# Substitutions in an antibody Fv against a Streptomyces SH3 domain-containing protein

The target was an SH3 domain-containing protein from Streptomyces, or possibly one domain of it.

Target sequence: MGLAAAALLGGASVPAVAAPAASGASVLATCPDNNWYIADGRTGSSTTNGVNIRSGPSTGCTALGQAQASHNLRYDCYKYDSGYTWTHVLDRTTGISGWIRDDLLTDGGAYYLC

Starting Fv (VH and VL, each numbered sequentially): VH: EVQLVESGGGLVQPGGSLKLSCAASGFTFSDYDMNWVRQAPGKGLEWVARILDSEFGYDTYYADSVKDRFTISRDDSKNTAYLQMNNLKTEDTAVYYCARLGVRKDQPEDYWGQGTLVTVSS VL: QTVVTQEPSLTVSPGGTVTLTCGSSTGAITGGYGANWVQQKPGQAPRGLIGSTNKLISGTPARFSGSLLGGKAALTLSGVQPEDEAEYYCLLDDRLIGVFGGGTKLTVL

Backbone model:
């Protein structure tokens, strides 16, 4: 998948996915982020195979495992990081829980903030 | 056009009860969480209560200041939300607004009613 | 109980730029608490401006923008107009409990 519009520098190719316009200094996500709860409870799936389930809501957080498109994911709640939303999930197929960026979920993830 | 119209405000003595209504139109009421927000004279906004939509079991949430005295409810067949207020205190005097608050990721738009005044005094 | 803190008042000249901030007593506002911004003019019902930290609500002028800044939510007005004189409230959800800030009175002089 393409990256932020600001990925930028000497390569002509990869747009950094723009942070939502006009963001000031961002606050880094906590890794691991254990501050979540089951607000939503709906289930869904990843858009593709091999989607990382991470310890916190950031690409900088450790991948704990992966969701495959066939896996059944329970959605808990979501958080913002760097212009993206991230859903805490339980992969009910594997038992792994953690964070997936919402654009990698077929229905966009949880409705409620953590 | 989304409209929210509050009614049921008025003058009540301390310790009394009052029930507010919020008539909704212009949207599928059962798909949306509903909120009450109040504003005491000359003061800021205070969130009061929320009731989730039917998909989420109509779960309810309250500000600490009103918990155990106020009850939010809804009747989706009448497109109406309610706020039952019991054991009213003078500090409950406020304009009460019904609102769809854009706090859900799938529903970012706010809509507010014009409010109904509740006055609690002896 | 979460407390949400805003500047009590700010002043800006017409055409100027001003940033309002919204802080939480539970710590830095990260991506976990997306902030909403609400405008209220004297004698009027509140009006939503920004949802989910940075999403303009339909009808909000483009001069308004929302962001996170230094662990706080921020509402920035660029090219302020006289009609922007109002009170501005920040709303945060904490586990489905809503909390408004105390409001910022913006004066345009």
């Amino acid at each position: 998948m393409g990256l932020a519009a600001a990925a930028l520098l000497g390569g002509a190719s990869v747009p950094a996915v723009a942070a939502p316009a006009a963001s000031g200094a961002s606050v880094l996500a906590t890794c691991p982020d254990n501050n979540w709860y089951i607000a939503d409870g709906r289930t869904g799936s990843s858009t593709t195979n091999g989607v990382n389930i991470r310890s916190g809501p950031s690409t900088g957080c450790t991948a704990l495992g992966q969701a495959q498109a066939s896996h059944n994911l329970r959605y808990d709640c979501y958080k913002y990081d760097s212009g993206y939303t991230w859903t805490h999930v339980l992969d009910r197929t594997t038992g792994i829980s953690g964070w997936i960026r919402d654009d990698l979920l077929t229905d966009g993830g949880a409705y409620y903030l953590c | 056009e989304v409209q929210l119209v509050e009614s049921g405000g008025g003058l009540v003595q301390p310790g009394g009860s009052l029930k507010l209504s919020c008539a909704a139109s212009g949207f599928t009421f059962s798909d949306y969480d509903m909120n009450w927000v109040r504003q005491a004279p000359g003061k800021g906004l205070e969130w009061v209560a929320r009731i989730l939509d039917s998909e989420f079991g109509y779960d309810t949430y309250y500000a600490d200041s009103v918990k155990d005295r106020f009850t939010i409810s809804r009747d989706d067949s009448k497109n109406t939300a309610y706020l039952q207020m019991n054991n009213l205190k003078t500090e409950d005097t406020a304009v009460y607004y019904c609102a769809r608050l854009g706090v859900r990721k799938d529903q970012p738009e706010d809509y507010w009613g014009q409010g109904t005044l509740v006055t609690v005094s002896s | 109980q979460t407390v949400v803190t805003q500047e009590p008042s700010l002043t800006v000249s017409p055409g100027g730029t001003v940033t309002l901030t919204c802080g939480s007593s539970t710590g830095a506002i990260t991506g976990g608490y997306g902030a909403n911004w609400v405008q209220q003019k004297p004698g009027q019902a509140p009006r939503g401006l920004i949802g989910s930290t940075n999403k303009l609500i339909s009808g909000t002028p483009a001069r308004f923008s929302g962001s996170l800044l230094g662990g706080k939510a921020a509402l920035t007005l660029s090219g302020v107009q006289p009609e922007d004189e109002a009170e501005y409230y920040c709303l945060l959800d904490d586990r489905l409990i809503g909390v408004f800030g105390g409001g910022t009175k913006l004066t345009v002089l």

All structures were modeled, so read every effect on binding as a prediction, not a measurement.

## Step 1: VH K105W/VL Y33W

Placing tryptophans in CDR-H3 and CDR-L1 through VH K105W/VL Y33W was predicted to be severely damaging. In the template, meaning the best design so far, VH Lys105 lay against target Tyr78, Thr85 and Tyr111 and formed a salt bridge with Asp102. It also hydrogen-bonded to the target backbone at Gly108 and Ala110 and, through its own main chain, at Tyr111. VL Tyr33 only grazed target Leu113.

The variant could not be placed reliably on the target. Losing the lysine's charge and reach seemed the likelier cause, although the pairing left that open.

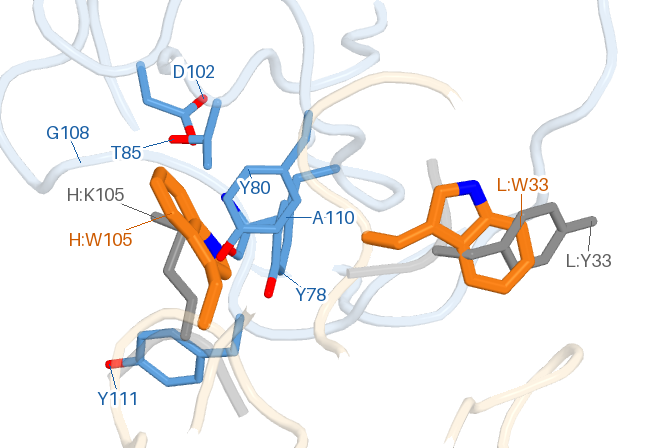
VH K105W/VL Y33W laid onto the template's pose, with old side chains in gray, new ones in orange and target residues, including Tyr78, Asp102 and Tyr111, in blue. Throughout, dashed lines are the polar contacts of just the one model drawn; the description keeps to bonds found in a majority of the models.

## Step 2: VH K105Q/VL R95L

VH K105Q/VL R95L was expected to reduce affinity sharply. VL Arg95, in CDR-L3, had hydrogen-bonded to target Asn35 and rested against Tyr37. No dependable binding mode emerged, but chemistry suggested a cost at both sites: glutamine cannot form a salt bridge with target Asp102, and a leucine side chain cannot donate a hydrogen bond.

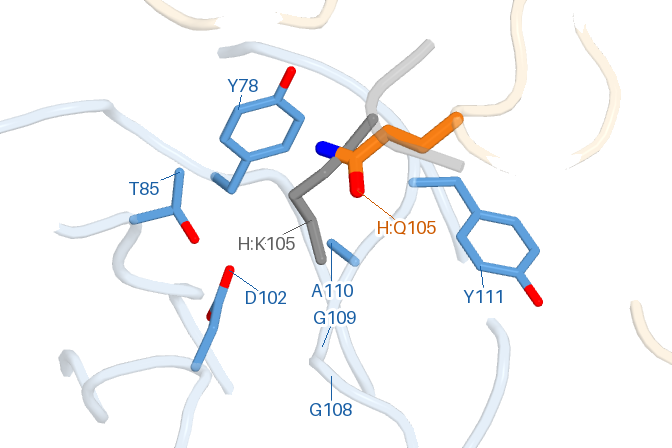
VH K105Q among target Tyr78, Thr85, Asp102 and Tyr111.

## Step 3: VH R104L/VL L96F

The variant carrying VH R104L/VL L96F was far inferior by the score. In CDR-H3, VH Arg104 had lain against target Tyr111 and Tyr112 and hydrogen-bonded to the latter. In CDR-L3, VL Leu96 had touched target Tyr37 and Tyr112. The new arrangement was too uncertain to interpret. Loss of arginine's polar group, crowding by the phenylalanine ring, or both could have been responsible.

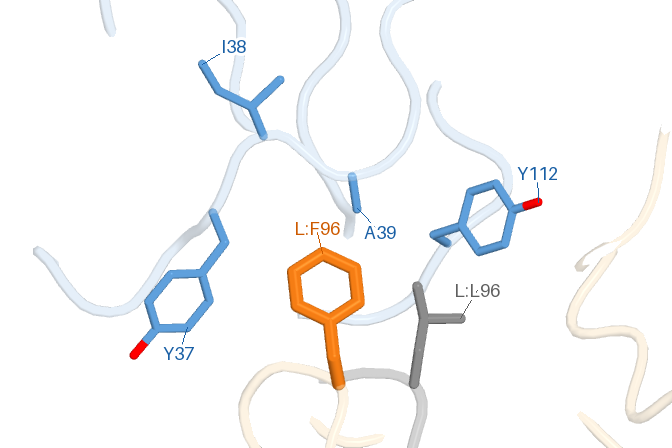
VL L96F beside target Tyr37, Ala39 and Tyr112.

## Step 4: VH R104F/D106S

Within CDR-H3, VH R104F/D106S was predicted to destabilize the complex greatly. Both original residues had contacted target Tyr111, and modeling found no convincing placement after their replacement. Phenylalanine can stack with tyrosines but lacks arginine's hydrogen-bond donors, while serine offers less surface than aspartate and no charge. These effects could not be separated, and the starting design remained the template.

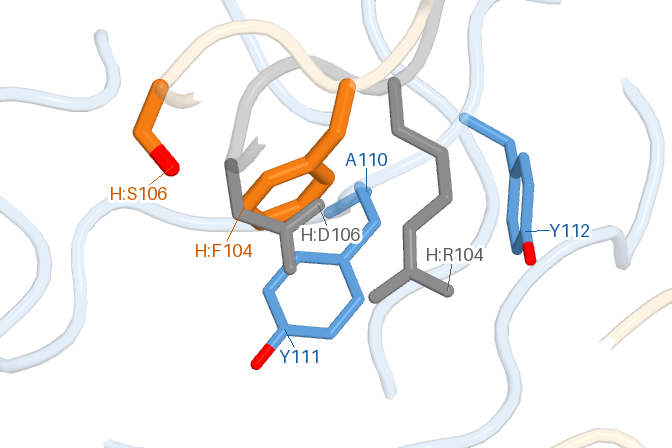
VH R104F/D106S laid onto the template's pose near target Ala110, Tyr111 and Tyr112.

## Step 5: VL D93E/D94Y

The CDR-L3 pair VL D93E/D94Y was predicted to be advantageous. Neither aspartate had made steady contact with the target. VL Glu93 made none either at this stage, but VL Tyr94 hydrogen-bonded to target Asn35.

The binding orientation shifted as well. VH Glu55 met target Arg42, VL Thr53 hydrogen-bonded to target Tyr80, and VL Arg95 bonded to the backbone of target Cys114. Tyrosine's longer reach plausibly helped, although neither substitution was tested alone. Both entered the template.

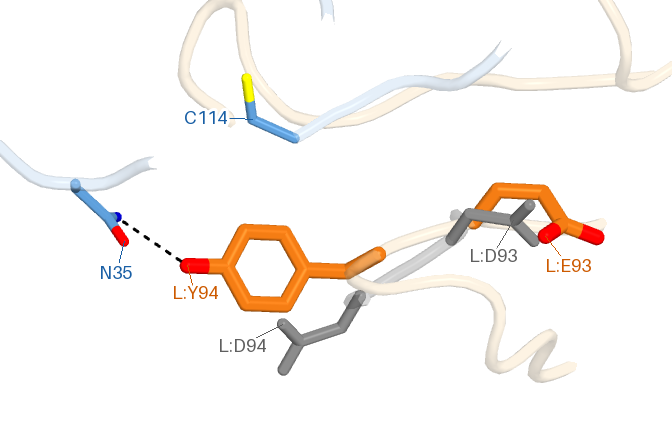
VL D93E/D94Y with target Asn35 and Cys114.

## Step 6: VH F56S

With VH F56S in CDR-H2, the Fv was predicted to bind more weakly. The phenylalanine had spanned target Asp40, Arg42, Tyr111 and Tyr112. Serine reached only Tyr112, though it added a hydrogen bond there. Elsewhere, VH Lys105 lost its packing against target Tyr111, as did VL Leu68 against target Tyr80. A new polar contact apparently could not make up for a broad aromatic surface, so the template kept VH Phe56.

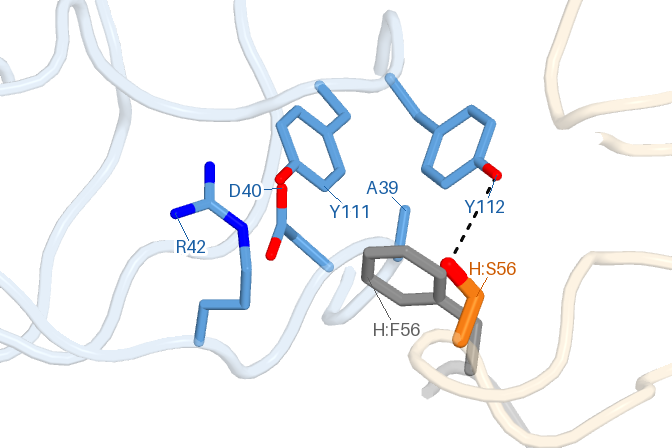
VH F56S facing target Asp40, Arg42, Tyr111 and Tyr112.

## Step 7: VH K105T

On its own, VH K105T was expected to reduce affinity drastically. No credible bound structure remained. Threonine is short, branched and neutral, so it presumably could neither extend along target Tyr78 and Tyr111 nor pair with Asp102. This step isolated the position: replacing the lysine was enough to undo the modeled interface.

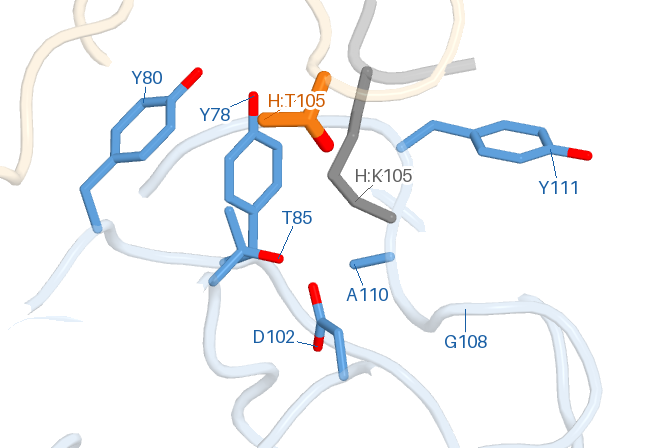
VH K105T laid onto the template's pose amid target Tyr78, Thr85, Asp102 and Tyr111.

## Step 8: VH D106Y/VL R95G

Combining VH D106Y/VL R95G was predicted to be highly damaging. The binder moved, and VH Tyr106 touched target Gly108 and hydrogen-bonded to its backbone, replacing the aspartate's contact with Tyr111. VL Gly95 made a main-chain bond to target Cys114 but lacked the arginine's contacts with Asn35 and Tyr37.

VL Thr30 picked up target Val27, whereas VL Ser52 and Leu68 lost contacts with target Tyr80. Removing the arginine side chain or accommodating the bulky tyrosine could each have explained the result.

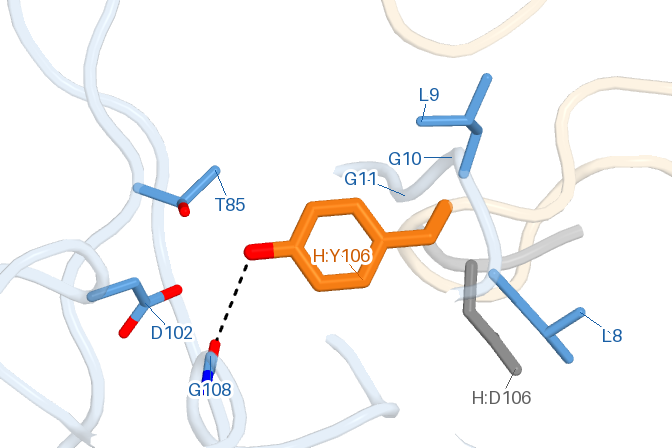
VH D106Y near target Thr85, Asp102 and Gly108, with the earlier binder laid onto the new pose.

## Step 9: VH R104M/K105V

By the score, VH R104M/K105V was greatly inferior to the template. It exchanged adjacent positive residues of CDR-H3 for hydrophobic ones and left no trustworthy model of the complex. Valine resembles threonine in shape and likewise cannot pair with target Asp102, so step 7 suggested a sufficient explanation. Methionine's own effect remained unknown.

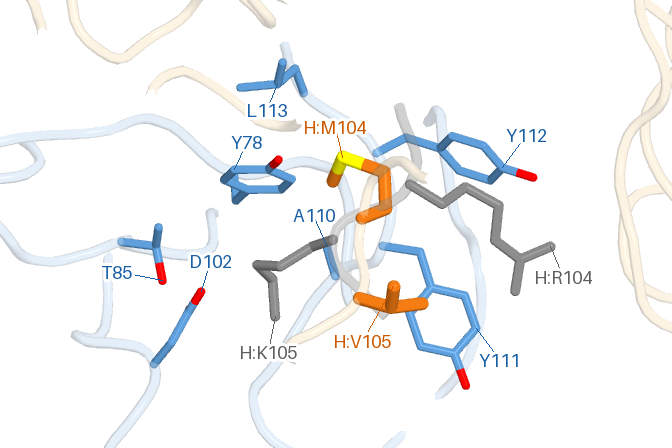
VH R104M/K105V laid onto the template's pose beside target Asp102, Tyr111 and Tyr112.

## Step 10: VL L96Q

VL L96Q in CDR-L3 was predicted to stabilize the complex. Glutamine leaned on target Tyr112 just as leucine had, so its direct contact did not explain the gain. As the orientation shifted, however, VH Arg104 recovered its hydrogen bond to target Tyr112, and VL Arg95 traded its bond to the target Cys114 backbone for packing against that residue. The benefit may therefore have been indirect. The substitution was carried forward.

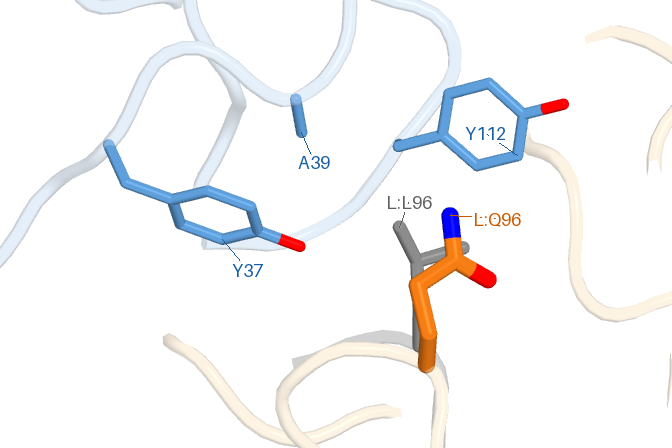
VL L96Q next to target Tyr37, Ala39 and Tyr112.

## Step 11: VH F56Q/VL Y33V

The VH F56Q/VL Y33V variant was predicted to bind far more weakly. Of the phenylalanine's target partners, VH Gln56 kept only Tyr112, and VH Lys105 again lost its packing against target Tyr111. VL Tyr33 had brushed target Tyr80 and Leu113, while valine brushed only Leu113. Packing against target Cys114 passed from VL Arg95 to VL Tyr94. The resemblance to step 6 implicated the missing VH ring, though the valine may have added to the cost.

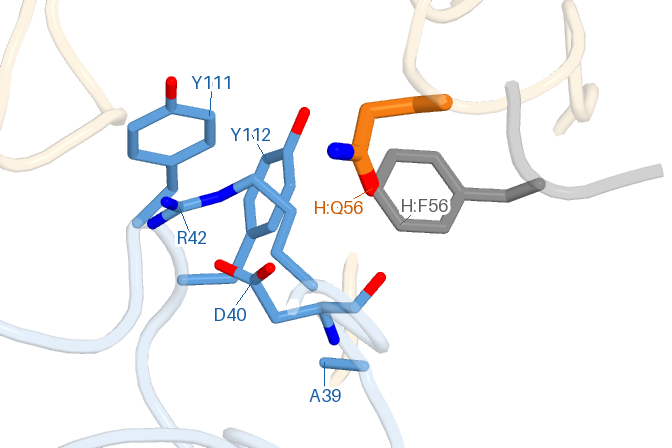
VH F56Q with target Asp40, Arg42, Tyr111 and Tyr112.

## Step 12: VH E55L

In CDR-H2, VH E55L was predicted to be tolerated, with essentially no change in standing. Glutamate had rested against target Arg42, which leucine only skimmed. VL Arg95 regained a hydrogen bond to the target Cys114 backbone, while VL Tyr94 lost its bond to target Asn35. Either these changes offset each other or the glutamate contributed little. The template was left unchanged.

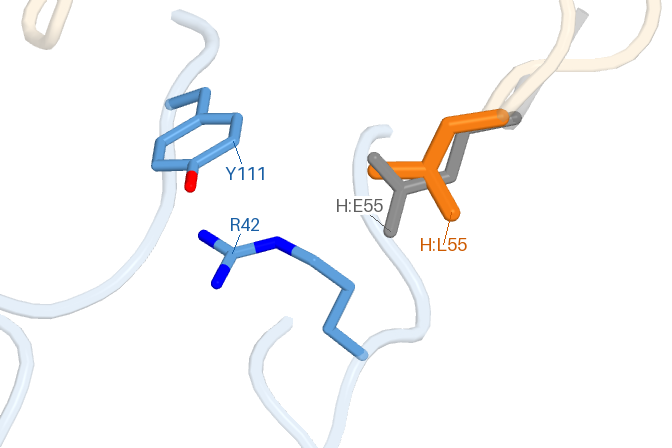
VH E55L beside target Arg42 and Tyr111.

## Step 13: VH E55L/VL G98I

VH E55L/VL G98I was expected to enhance affinity. VH Leu55 lightly touched target Arg42 and Tyr111, and VL position 98, in CDR-L3, had no steady target contact before or after. The binder nevertheless settled differently. VH Arg50 met target Tyr112, VL Tyr33 hydrogen-bonded to target Asn35, and the main-chain bond to target Tyr80 moved from VL Gly31 to Gly32.

Because VH E55L alone had been neutral, the comparison pointed to VL G98I, acting alone or with the leucine. Replacing a flexible glycine with a branched residue may have reshaped or steadied the loop. Both substitutions joined the template.

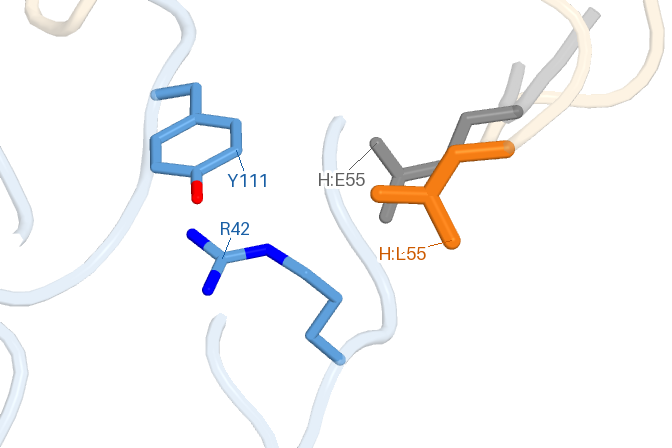
VH E55L in the paired variant, near target Arg42 and Tyr111.

## Step 14: VL R95N

VL R95N was predicted to destabilize the complex severely. The arginine had hydrogen-bonded to target Asn35, lain against Tyr37 and Cys114, and shared a main-chain bond with Cys114. Asparagine made only glancing contact with Tyr37 and Cys114.

In the shifted complex, VH Arg50 left target Tyr112, and VL Tyr33 lost contacts with target Asn35 and Lys79. Polarity alone seemed insufficient without arginine's length or charge, consistent with the paired leucine and glycine substitutions earlier. VL Arg95 was retained.

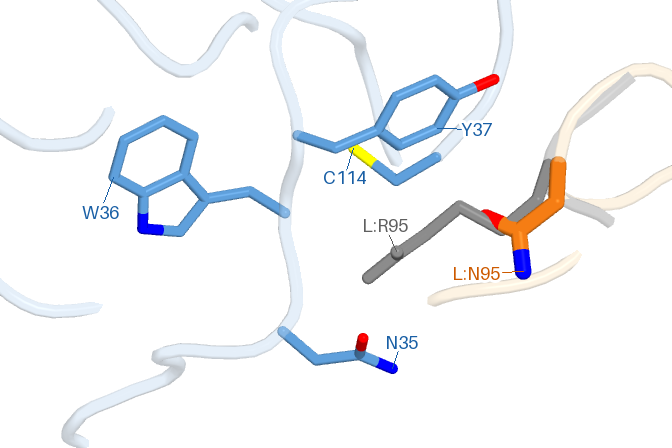
VL R95N among target Asn35, Trp36, Tyr37 and Cys114.

## The resulting design

The best design came from step 13 and carried VH E55L with VL D93E/D94Y/L96Q/G98I. It was far superior to the start by the score, and its interface was modeled with confidence.

Final sequence: VH: EVQLVESGGGLVQPGGSLKLSCAASGFTFSDYDMNWVRQAPGKGLEWVARILDSLFGYDTYYADSVKDRFTISRDDSKNTAYLQMNNLKTEDTAVYYCARLGVRKDQPEDYWGQGTLVTVSS VL: QTVVTQEPSLTVSPGGTVTLTCGSSTGAITGGYGANWVQQKPGQAPRGLIGSTNKLISGTPARFSGSLLGGKAALTLSGVQPEDEAEYYCLLEYRQIIVFGGGTKLTVL

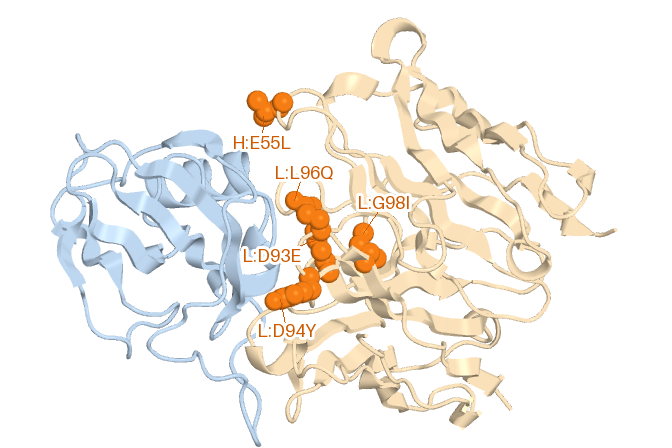
The whole final complex, with the target in pale blue, the binder in pale orange and side chains that differ from the start as orange spheres.

## What this target wants from a binder

The predictions favored a conserved VH grip around target Tyr111 and Tyr112. The clearest preferences were a long, positive lysine at VH 105 to reach target Asp102 and an aromatic ring at VH 56 to cover target Asp40, Arg42 and both tyrosines. VH Asp33, Arg50, Leu52, Arg104 and Asp106 completed this patch. Every variant altering the last two fared much worse, although neither was changed alone.

In VL, the predictions favored a long arginine at 95, linking target Asn35, Tyr37 and Cys114. Gains came from changes around it: glutamate at 93 together with tyrosine at 94, polar glutamine at 96, and isoleucine at 98 alongside VH Leu55. In the final model, VL Glu93 touched target Leu113, VL Tyr94 hydrogen-bonded to target Asn35, and VL Gln96 to target Tyr37.

The models argued against neutral replacements for VH Lys105, shorter side chains at VL 95 and smaller polar residues at VH 56. They favored keeping those anchors and refining the less engaged positions of CDR-L3.